Designing a nanobody against a Sphingomonas acetyltransferase

The target is an acetyltransferase from an unclassified Sphingomonas: MRSKGPVRIGRGTFLGYGSRILTGVTLGEGCVVGANAVVNRSFPAYSMIAGIPARRIKAFNLASGEWEAVGD

The starting nanobody, numbered sequentially along the chain: QVQLQESGGGVVGPGGSLRLACAFSGRTSSIQILAWFRQTPGEERDFVAAINWEGTVLSYGDFVEGRFTITRDNAKNTVNLQMNFLKPEDTADYYCAAFRFGPGEGPKRYWGQGTQVTVSS

This is the structural model for those sequences.
Amino acid sequence: MRSKGPVRIGRGTFLGYGSRILTGVTLGEGCVVGANAVVNRSFPAYSMIAGIPARRIKAFNLASGEWEAVGD
Amino acid sequence: QVQLQESGGGVVGPGGSLRLACAFSGRTSSIQILAWFRQTPGEERDFVAAINWEGTVLSYGDFVEGRFTITRDNAKNTVNLQMNFLKPEDTADYYCAAFRFGPGEGPKRYWGQGTQVTVSS
Repeated sequence: MRSKGPVRIGRGTFLGYGSRILTGVTLGEGCVVGANAVVNRSFPAYSMIAGIPARRIKAFNLASGEWEAVGD
Repeated sequence: QVQLQESGGGVVGPGGSLRLACAFSGRTSSIQILAWFRQTPGEERDFVAAINWEGTVLSYGDFVEGRFTITRDNAKNTVNLQMNFLKPEDTADYYCAAFRFGPGEGPKRYWGQGTQVTVSS
């Protein structure tokens, strides 16, 4: 069985303790991955990511300058 | 501390062009986003454009409509905004901003002093 490809982690992304990033996933720059998260898909830059499986819970809004909660 | 100084503002006729520059100096560690905002009196600052530290454009405000280009000049330690096809509604104070990211919190935002752009006949 083949790997899904390399893991790519953008500049400045913080990986919380115990987080796991599955093969083939790309995380954009400036992401924040919560502790123990299991990241099974790619997320764009400046995403706050948590859970099992991981979901984007906040996104950085350039206009407001704040992390803002995202909907589903 | 990072310090930001804008320049290049002025008065121009409709359809004209201006090039703004923002010189940044001081502590640049963990600066990840450089941006331009603009403000008219009595209104909140409006997002214009952002670029990452490495020179990749992140976003433009919807009103830009392809008329402005943000770039980074590593040799001069500047972030620049080329503004073409200027309209009277582009009249505003233009501010450079830098965002320093830290773990677990929203970024710290630093502002320059602003440079005025006036578009009038």

All structures and binding effects here are computed, and it would take experiments to confirm them.

The first candidate changes the nanobody's Asn52 to Arg in CDR2, where the asparagine hydrogen-bonds to the target's Glu29. It is predicted to bind worse than the starting design, which remains the reference. Arginine complements glutamate in charge, but the model finds no reliable pose, so the longer side chain may not fit.

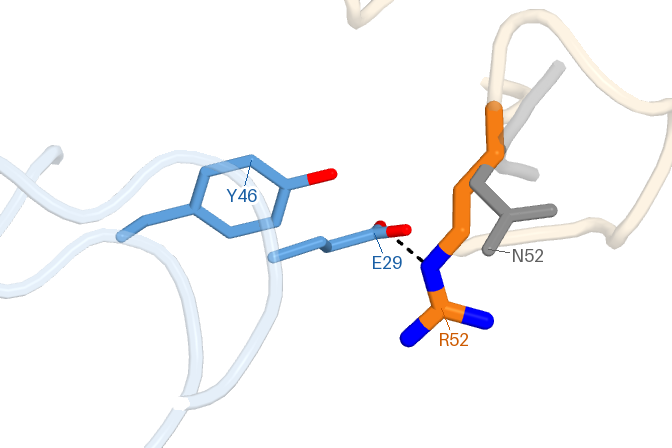
Asn52 to Arg near Glu29 and Tyr46, with the old side chain gray, the new one orange and target residues blue. Only one of the repeated predictions is pictured each time, with dashes for its possible hydrogen bonds; some don't hold up in repeat predictions, and the text doesn't count them.

In CDR3, the next edit is Phe101 to Leu. The phenylalanine rests against three target aromatics: Tyr46, Phe60 and Trp67. This candidate is more likely to bind, by the model, and becomes the reference. Leucine keeps all three contacts and adds a hydrogen bond from its backbone to Trp67, while the binder's Leu58 reaches the target's Tyr46 and Leu62. A smaller hydrophobic group probably settles more easily among the rings.

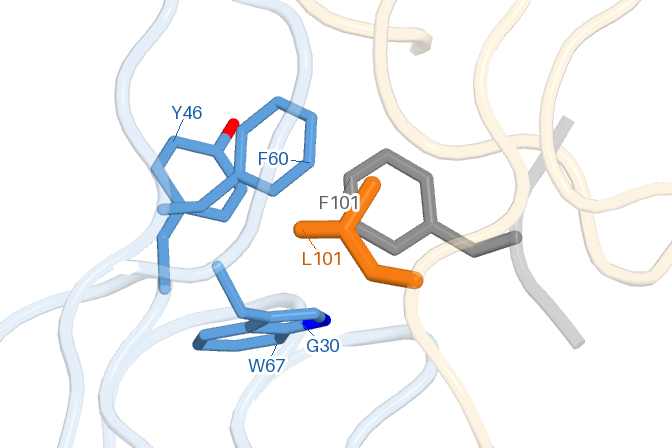
Phe101 to Leu with the target's Tyr46, Phe60 and Trp67.

Glu54 to Gly removes a CDR2 side chain that only grazes the target's Arg11. The candidate is predicted to bind about as well, and the reference stays. Glycine makes no lasting contact, suggesting that the glutamate contributes little in this pose.

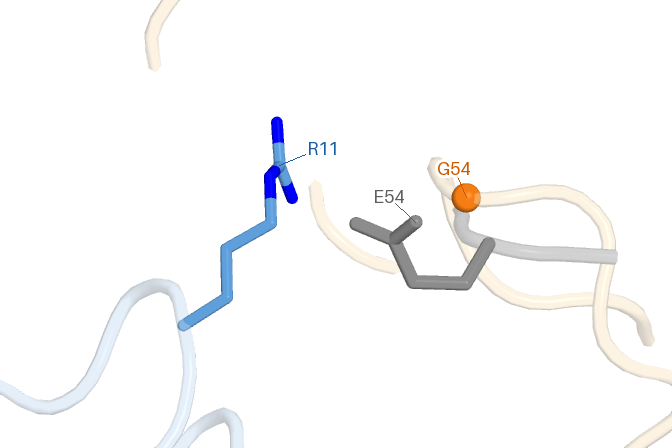
Glu54 to Gly beside the target's Arg11.

Four edits come together next: Gln32 to Arg in CDR1, and Phe99 to Trp, Pro103 to Tyr and Arg109 to Asn in CDR3. On the target, Gln32 touches Gly12, Phe99 meets Phe60 and Gly65, Pro103 meets Phe14 and Val32, and Arg109 forms a salt bridge with Glu66. The combination is predicted to bind far worse and is dropped. No dependable pose emerges. Added bulk and the loss of the salt bridge could both matter.

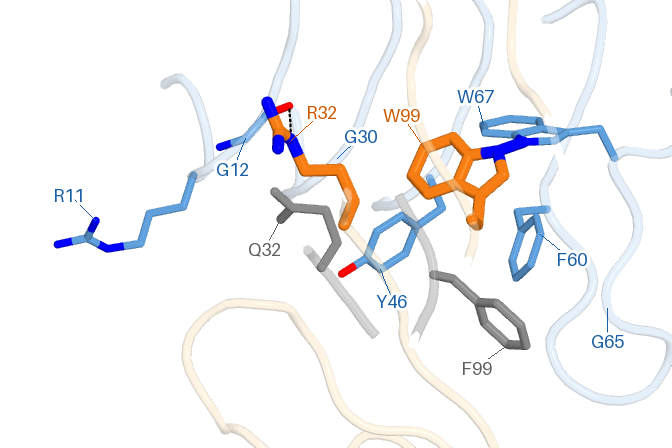
Phe99 to Trp and Gln32 to Arg, with target residues including Arg11, Gly12, Phe60 and Gly65.

Another candidate combines Ile33 to Leu, Ser59 to Ala, Leu101 to Lys and Arg109 to Tyr. Ile33, in CDR1, lies against the target's Tyr46, Phe60 and Leu62, and Ser59, in CDR2, brushes Leu62. Leu101 sits among the target's aromatics, and Arg109 pairs with its Glu66. By the model, this version is far less likely to bind, so the reference holds. Its placement is uncertain. Burying a lysine charge among rings is a plausible cost, though that edit is not isolated.

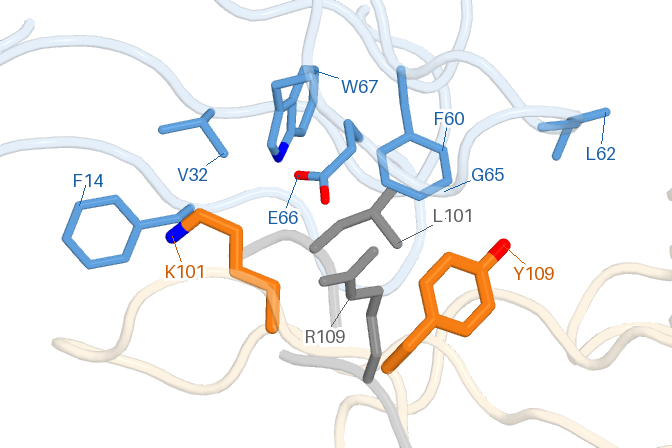
Leu101 to Lys and Arg109 to Tyr, laid onto the reference pose near the target's Phe60, Glu66 and Trp67.

Phe99 to Asp puts a short acid in place of the ring that touches the target's Phe60 and Gly65. The result is predicted to bind better and takes over as the reference. Aspartate still touches Phe60. The binder's Arg109 trades its Glu66 salt bridge for hydrogen bonds to the target backbone at Leu62 and Ala63, and the binder's Pro107 gains contact with the target's Trp67. The benefit may be indirect, with the small acid helping to position the arginine.

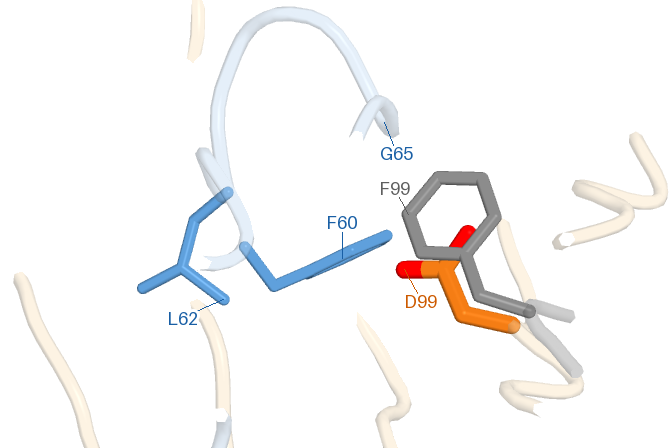
Phe99 to Asp near the target's Phe60, Leu62 and Gly65.

Arg109 to Lys keeps the positive charge at the position that now bonds to the target's Leu62 and Ala63 backbone. Predicted binding is about the same, and arginine is retained. The pose shifts, with lysine bonding to the target's Gly65 backbone and forming a salt bridge with Glu66, while the binder's Ile33 and Phe47 leave the target's Leu62. Gains and losses appear to cancel.

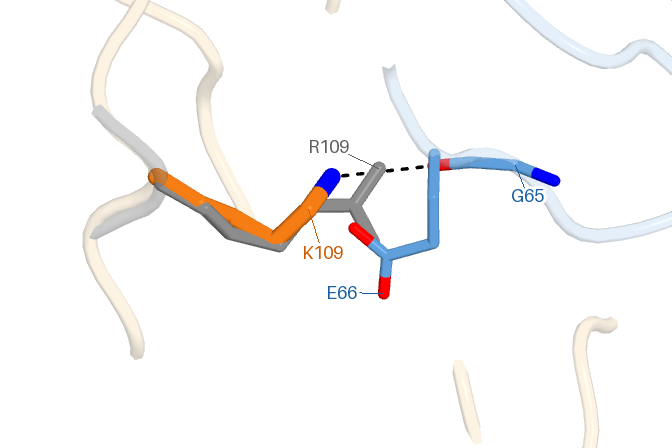
Arg109 to Lys by the target's Gly65 and Glu66, with the old binder laid onto the new pose.

Asp99 to Asn removes the charge but keeps the size of the residue touching the target's Phe60. This candidate is less likely to bind, by the model, and is set aside. The Phe60 contact survives, so contacts do not explain the drop, but the comparison suggests that the negative charge matters.

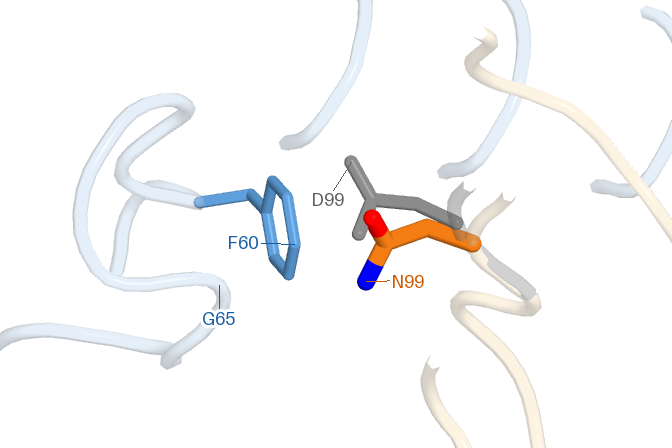
Asp99 to Asn near the target's Phe60 and Gly65.

In CDR2, Leu58 to Met alters a side chain resting on the target's Tyr46 and Leu62. The candidate is predicted to bind far worse, and leucine stays. The model cannot place the binder with confidence. Both residues are hydrophobic, so leucine's branched, less flexible shape may be what suits this spot.

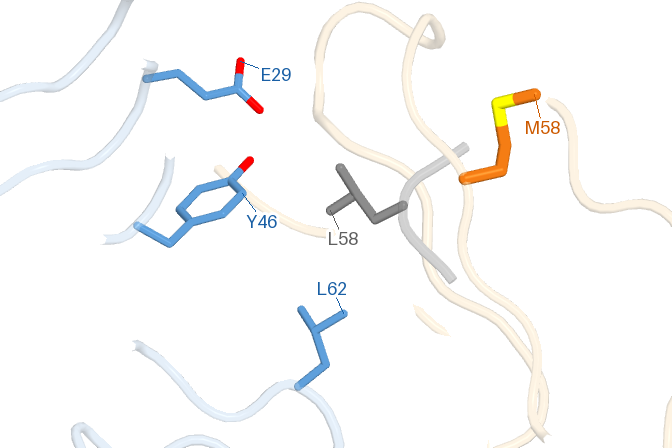
Leu58 to Met, laid onto the reference pose near the target's Tyr46 and Leu62.

Arg109 to Asn, now on its own, shortens and neutralizes the residue bonded to the target backbone at Leu62 and Ala63. Binding is far less likely, by the model, and the edit is discarded. There is no convincing pose. Since lysine is tolerated, this position probably needs length, positive charge or both.

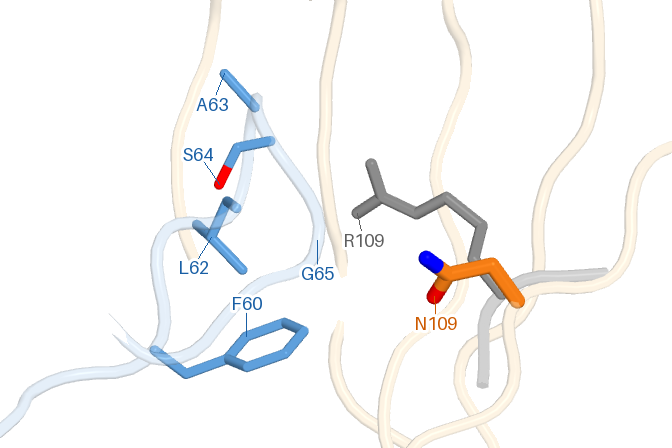
Arg109 to Asn, laid onto the reference pose beside the target's Leu62, Ala63 and Ser64.

The next candidate carries Asn52 to Asp, Asp99 to Asn, Arg100 to Val and Leu101 to Phe. Asn52 bonds to the target's Glu29, Asp99 touches its Phe60, and Leu101 meets its three aromatics, while Arg100 has no stable partner on the target. This set is predicted to bind far worse and is not kept. No clear pose results. The residues introduced at 99 and 101 have each lost a direct comparison already, and Asp52 could repel Glu29, but the blame cannot be divided.

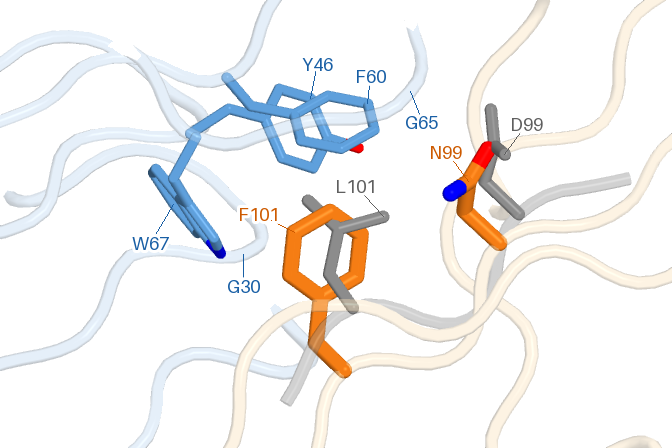
Leu101 to Phe and Asp99 to Asn near the target's Tyr46, Phe60 and Trp67.

Asn52 to Lys replaces the hydrogen-bonding partner of the target's Glu29 with a long, positive side chain. The model makes this candidate far less likely to bind, leaving the reference in place. Lysine does form a salt bridge with Glu29 and also touches the target's Tyr46. Those contacts do not account for the loss, though a long charged group may be costly to confine here.

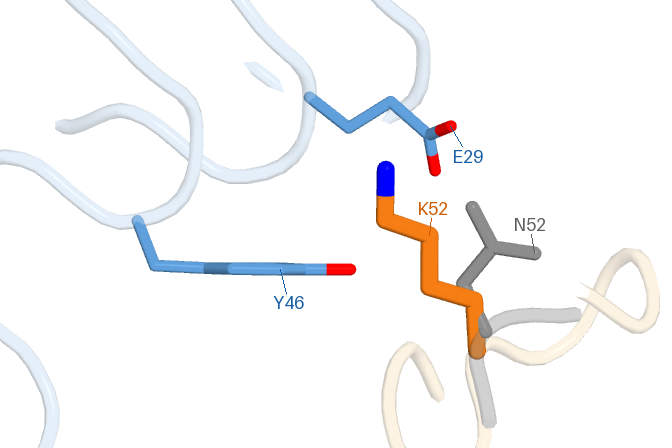
Asn52 to Lys with the target's Glu29 and Tyr46.

Asp99 to Trp swaps the small acid beside the target's Phe60 for a large aromatic. It is predicted to bind worse, so aspartate remains. Tryptophan touches the target's Phe60 and Gly65, but the binder's Arg109 loses both hydrogen bonds to the target backbone. That fits the idea that Asp99 supports the arginine.

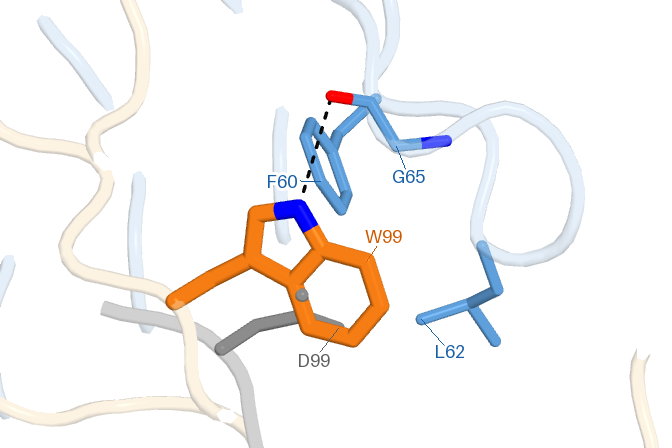
Asp99 to Trp near the target's Phe60, Leu62 and Gly65.

Asp99 to Glu keeps the charge next to the target's Phe60 and lengthens the side chain by one carbon. By the model, the candidate is far less likely to bind, and it is dropped. Glutamate still touches Phe60, so the contacts offer no explanation. Together with the asparagine result, this suggests that both the charge and its exact placement count.

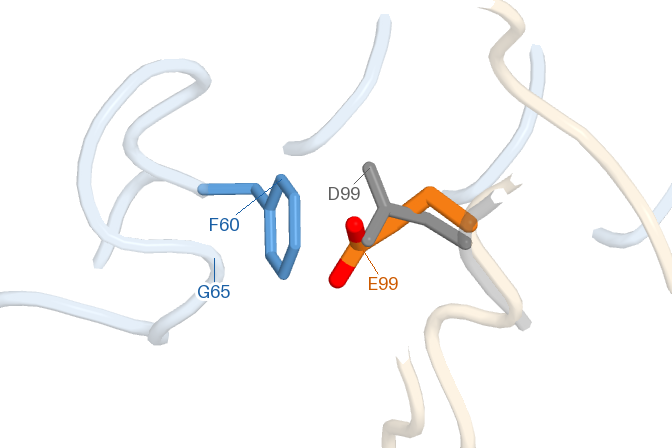
Asp99 to Glu near the target's Phe60 and Gly65.

Thr28 to Ser trims a CDR1 residue in only faint contact with the target's Arg11. Predicted binding is essentially unchanged, as is the reference. Serine has no persistent target contact, as might be expected at the fringe of an interface.

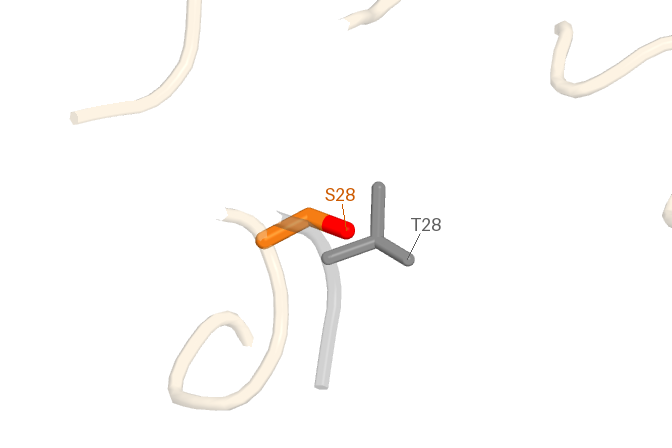
Thr28 to Ser, with no target residue close enough to be drawn.

Asn52 to Arg returns, this time alongside Leu101 and Asp99, with the asparagine still bonded to the target's Glu29. It is again predicted to bind worse and is not adopted. Here arginine forms a salt bridge with Glu29, but the neighboring Trp53 of the binder loses the target's Arg11. As with lysine, the extra length seems to cost more than the charge pair returns.

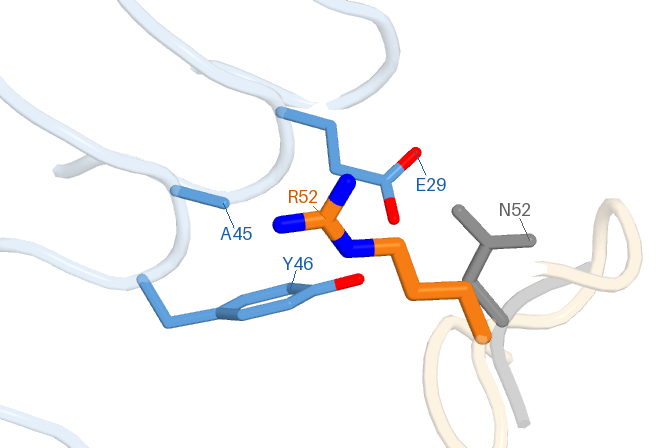
Asn52 to Arg near the target's Glu29, Ala45 and Tyr46.

Gln32 to Pro, Asn52 to Thr, Pro103 to Glu and Arg109 to Thr arrive together. Gln32 and Arg109 bond to the target's backbone, at Gly12 and at Leu62 and Ala63 respectively, while Asn52 bonds to its Glu29 and Pro103 rests on its Phe14. The candidate is far less likely to bind, by the model, and the reference stands. No trustworthy pose is found. A short, neutral residue at 109 resembles the earlier asparagine, although any of these edits could contribute.

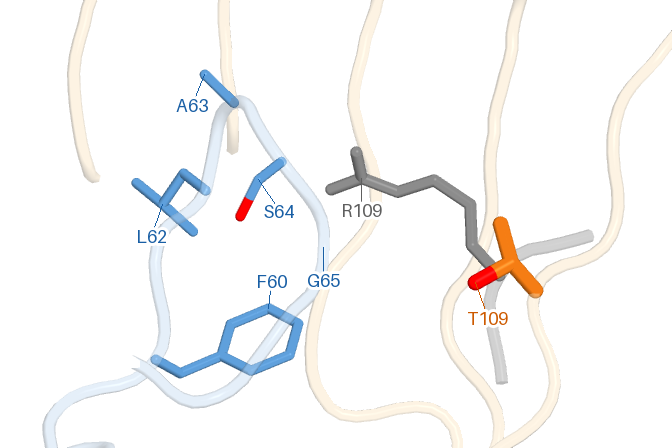
Arg109 to Thr, laid onto the reference pose beside the target's Leu62, Ala63 and Ser64.

Another group consists of Gln32 to Met, Asn52 to Ser, Trp53 to Ile and Glu105 to Arg. On the target, Gln32 bonds to the Gly12 backbone, Asn52 bonds to Glu29 and Trp53 leans on Arg11. Glu105, in CDR3, has no steady contact. This candidate is predicted to bind better, and all four edits enter the reference.

Met32 touches the target's Gly12, Glu29 and Tyr46, bonding to Tyr46 through its own backbone. Ser52 keeps the Glu29 hydrogen bond, Ile53 keeps the Arg11 contact, and Arg105 makes no steady contact. Glu29 also gains hydrogen bonds from the binder's Thr56 and the backbones of its Ile53 and Glu54, while Leu58 loses its target contacts. Smaller residues at 52 and 53 may let CDR2 close around the glutamate, but no single edit can be credited.

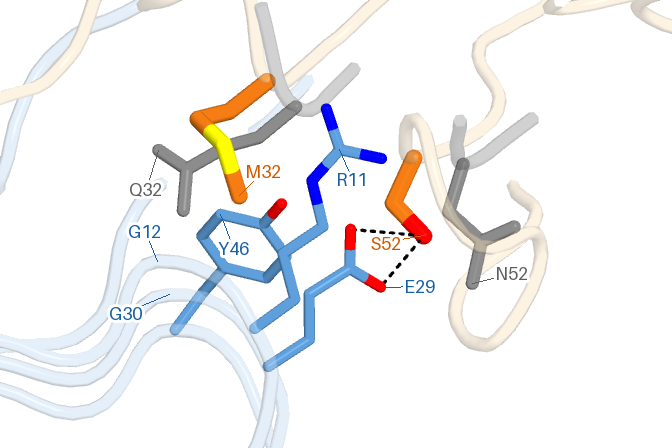
Gln32 to Met and Asn52 to Ser, with target residues including Gly12, Glu29 and Tyr46.

Asp99 to Tyr places a ring with a hydroxyl group where aspartate touches the target's Phe60. It is predicted to bind far worse, and the reference is kept. Tyrosine retains Phe60 and bonds to the target's Leu62 backbone, and the binder's Leu58 regains its contacts. However, Met32 loses the target's Tyr46 and Ser52 loses its bond to Glu29. The ring may nudge the binder away from those interactions.

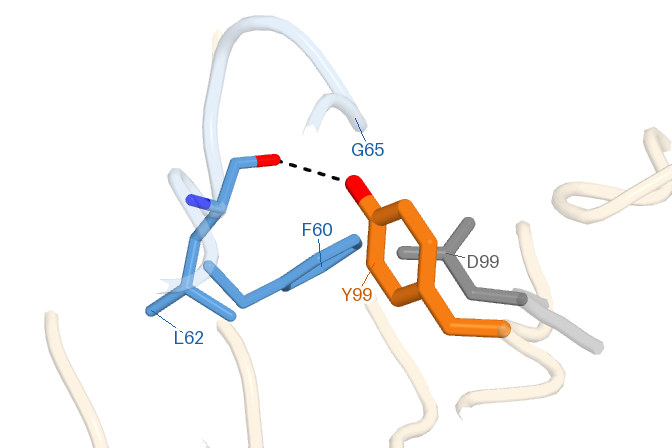
Asp99 to Tyr near the target's Phe60, Leu62 and Gly65.

The best design overall carries Met32, Ser52, Ile53, Asp99, Leu101 and Arg105. It has a confidently modelled interface and is predicted to bind far better than the start.

Its sequence is: QVQLQESGGGVVGPGGSLRLACAFSGRTSSIMILAWFRQTPGEERDFVAAISIEGTVLSYGDFVEGRFTITRDNAKNTVNLQMNFLKPEDTADYYCAADRLGPGRGPKRYWGQGTQVTVSS

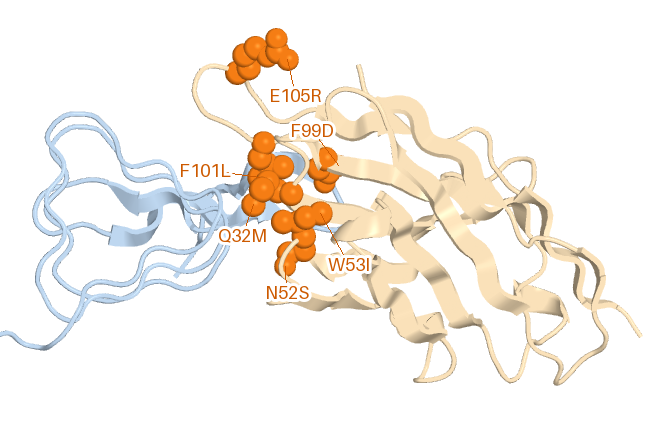
The final complex, with the target pale blue, the binder pale orange and side chains that differ from the start as orange spheres.

The predictions favor a binder that covers the target's Tyr46, Phe60, Leu62 and Trp67 with moderately sized hydrophobic residues. Ile33, Val57, Leu101 and Pro107 share that job, with leucine preferred over phenylalanine at 101. Around the target's Glu29, they favor neutral hydrogen-bond donors, supplied by Ser52, Thr56 and the CDR2 backbone, with Met32 packed alongside and Ile53 and Glu54 meeting the target's Arg11. In CDR3, they favor aspartate specifically at 99 and a long, positive residue at 109 that reaches the target's backbone between Leu62 and Gly65.

The predictions weigh against arginine or lysine at the binder's position 52, even when a salt bridge forms. They also disfavor aromatics, asparagine or glutamate at 99, a short neutral residue at 109, and methionine at 58 where that position meets the target.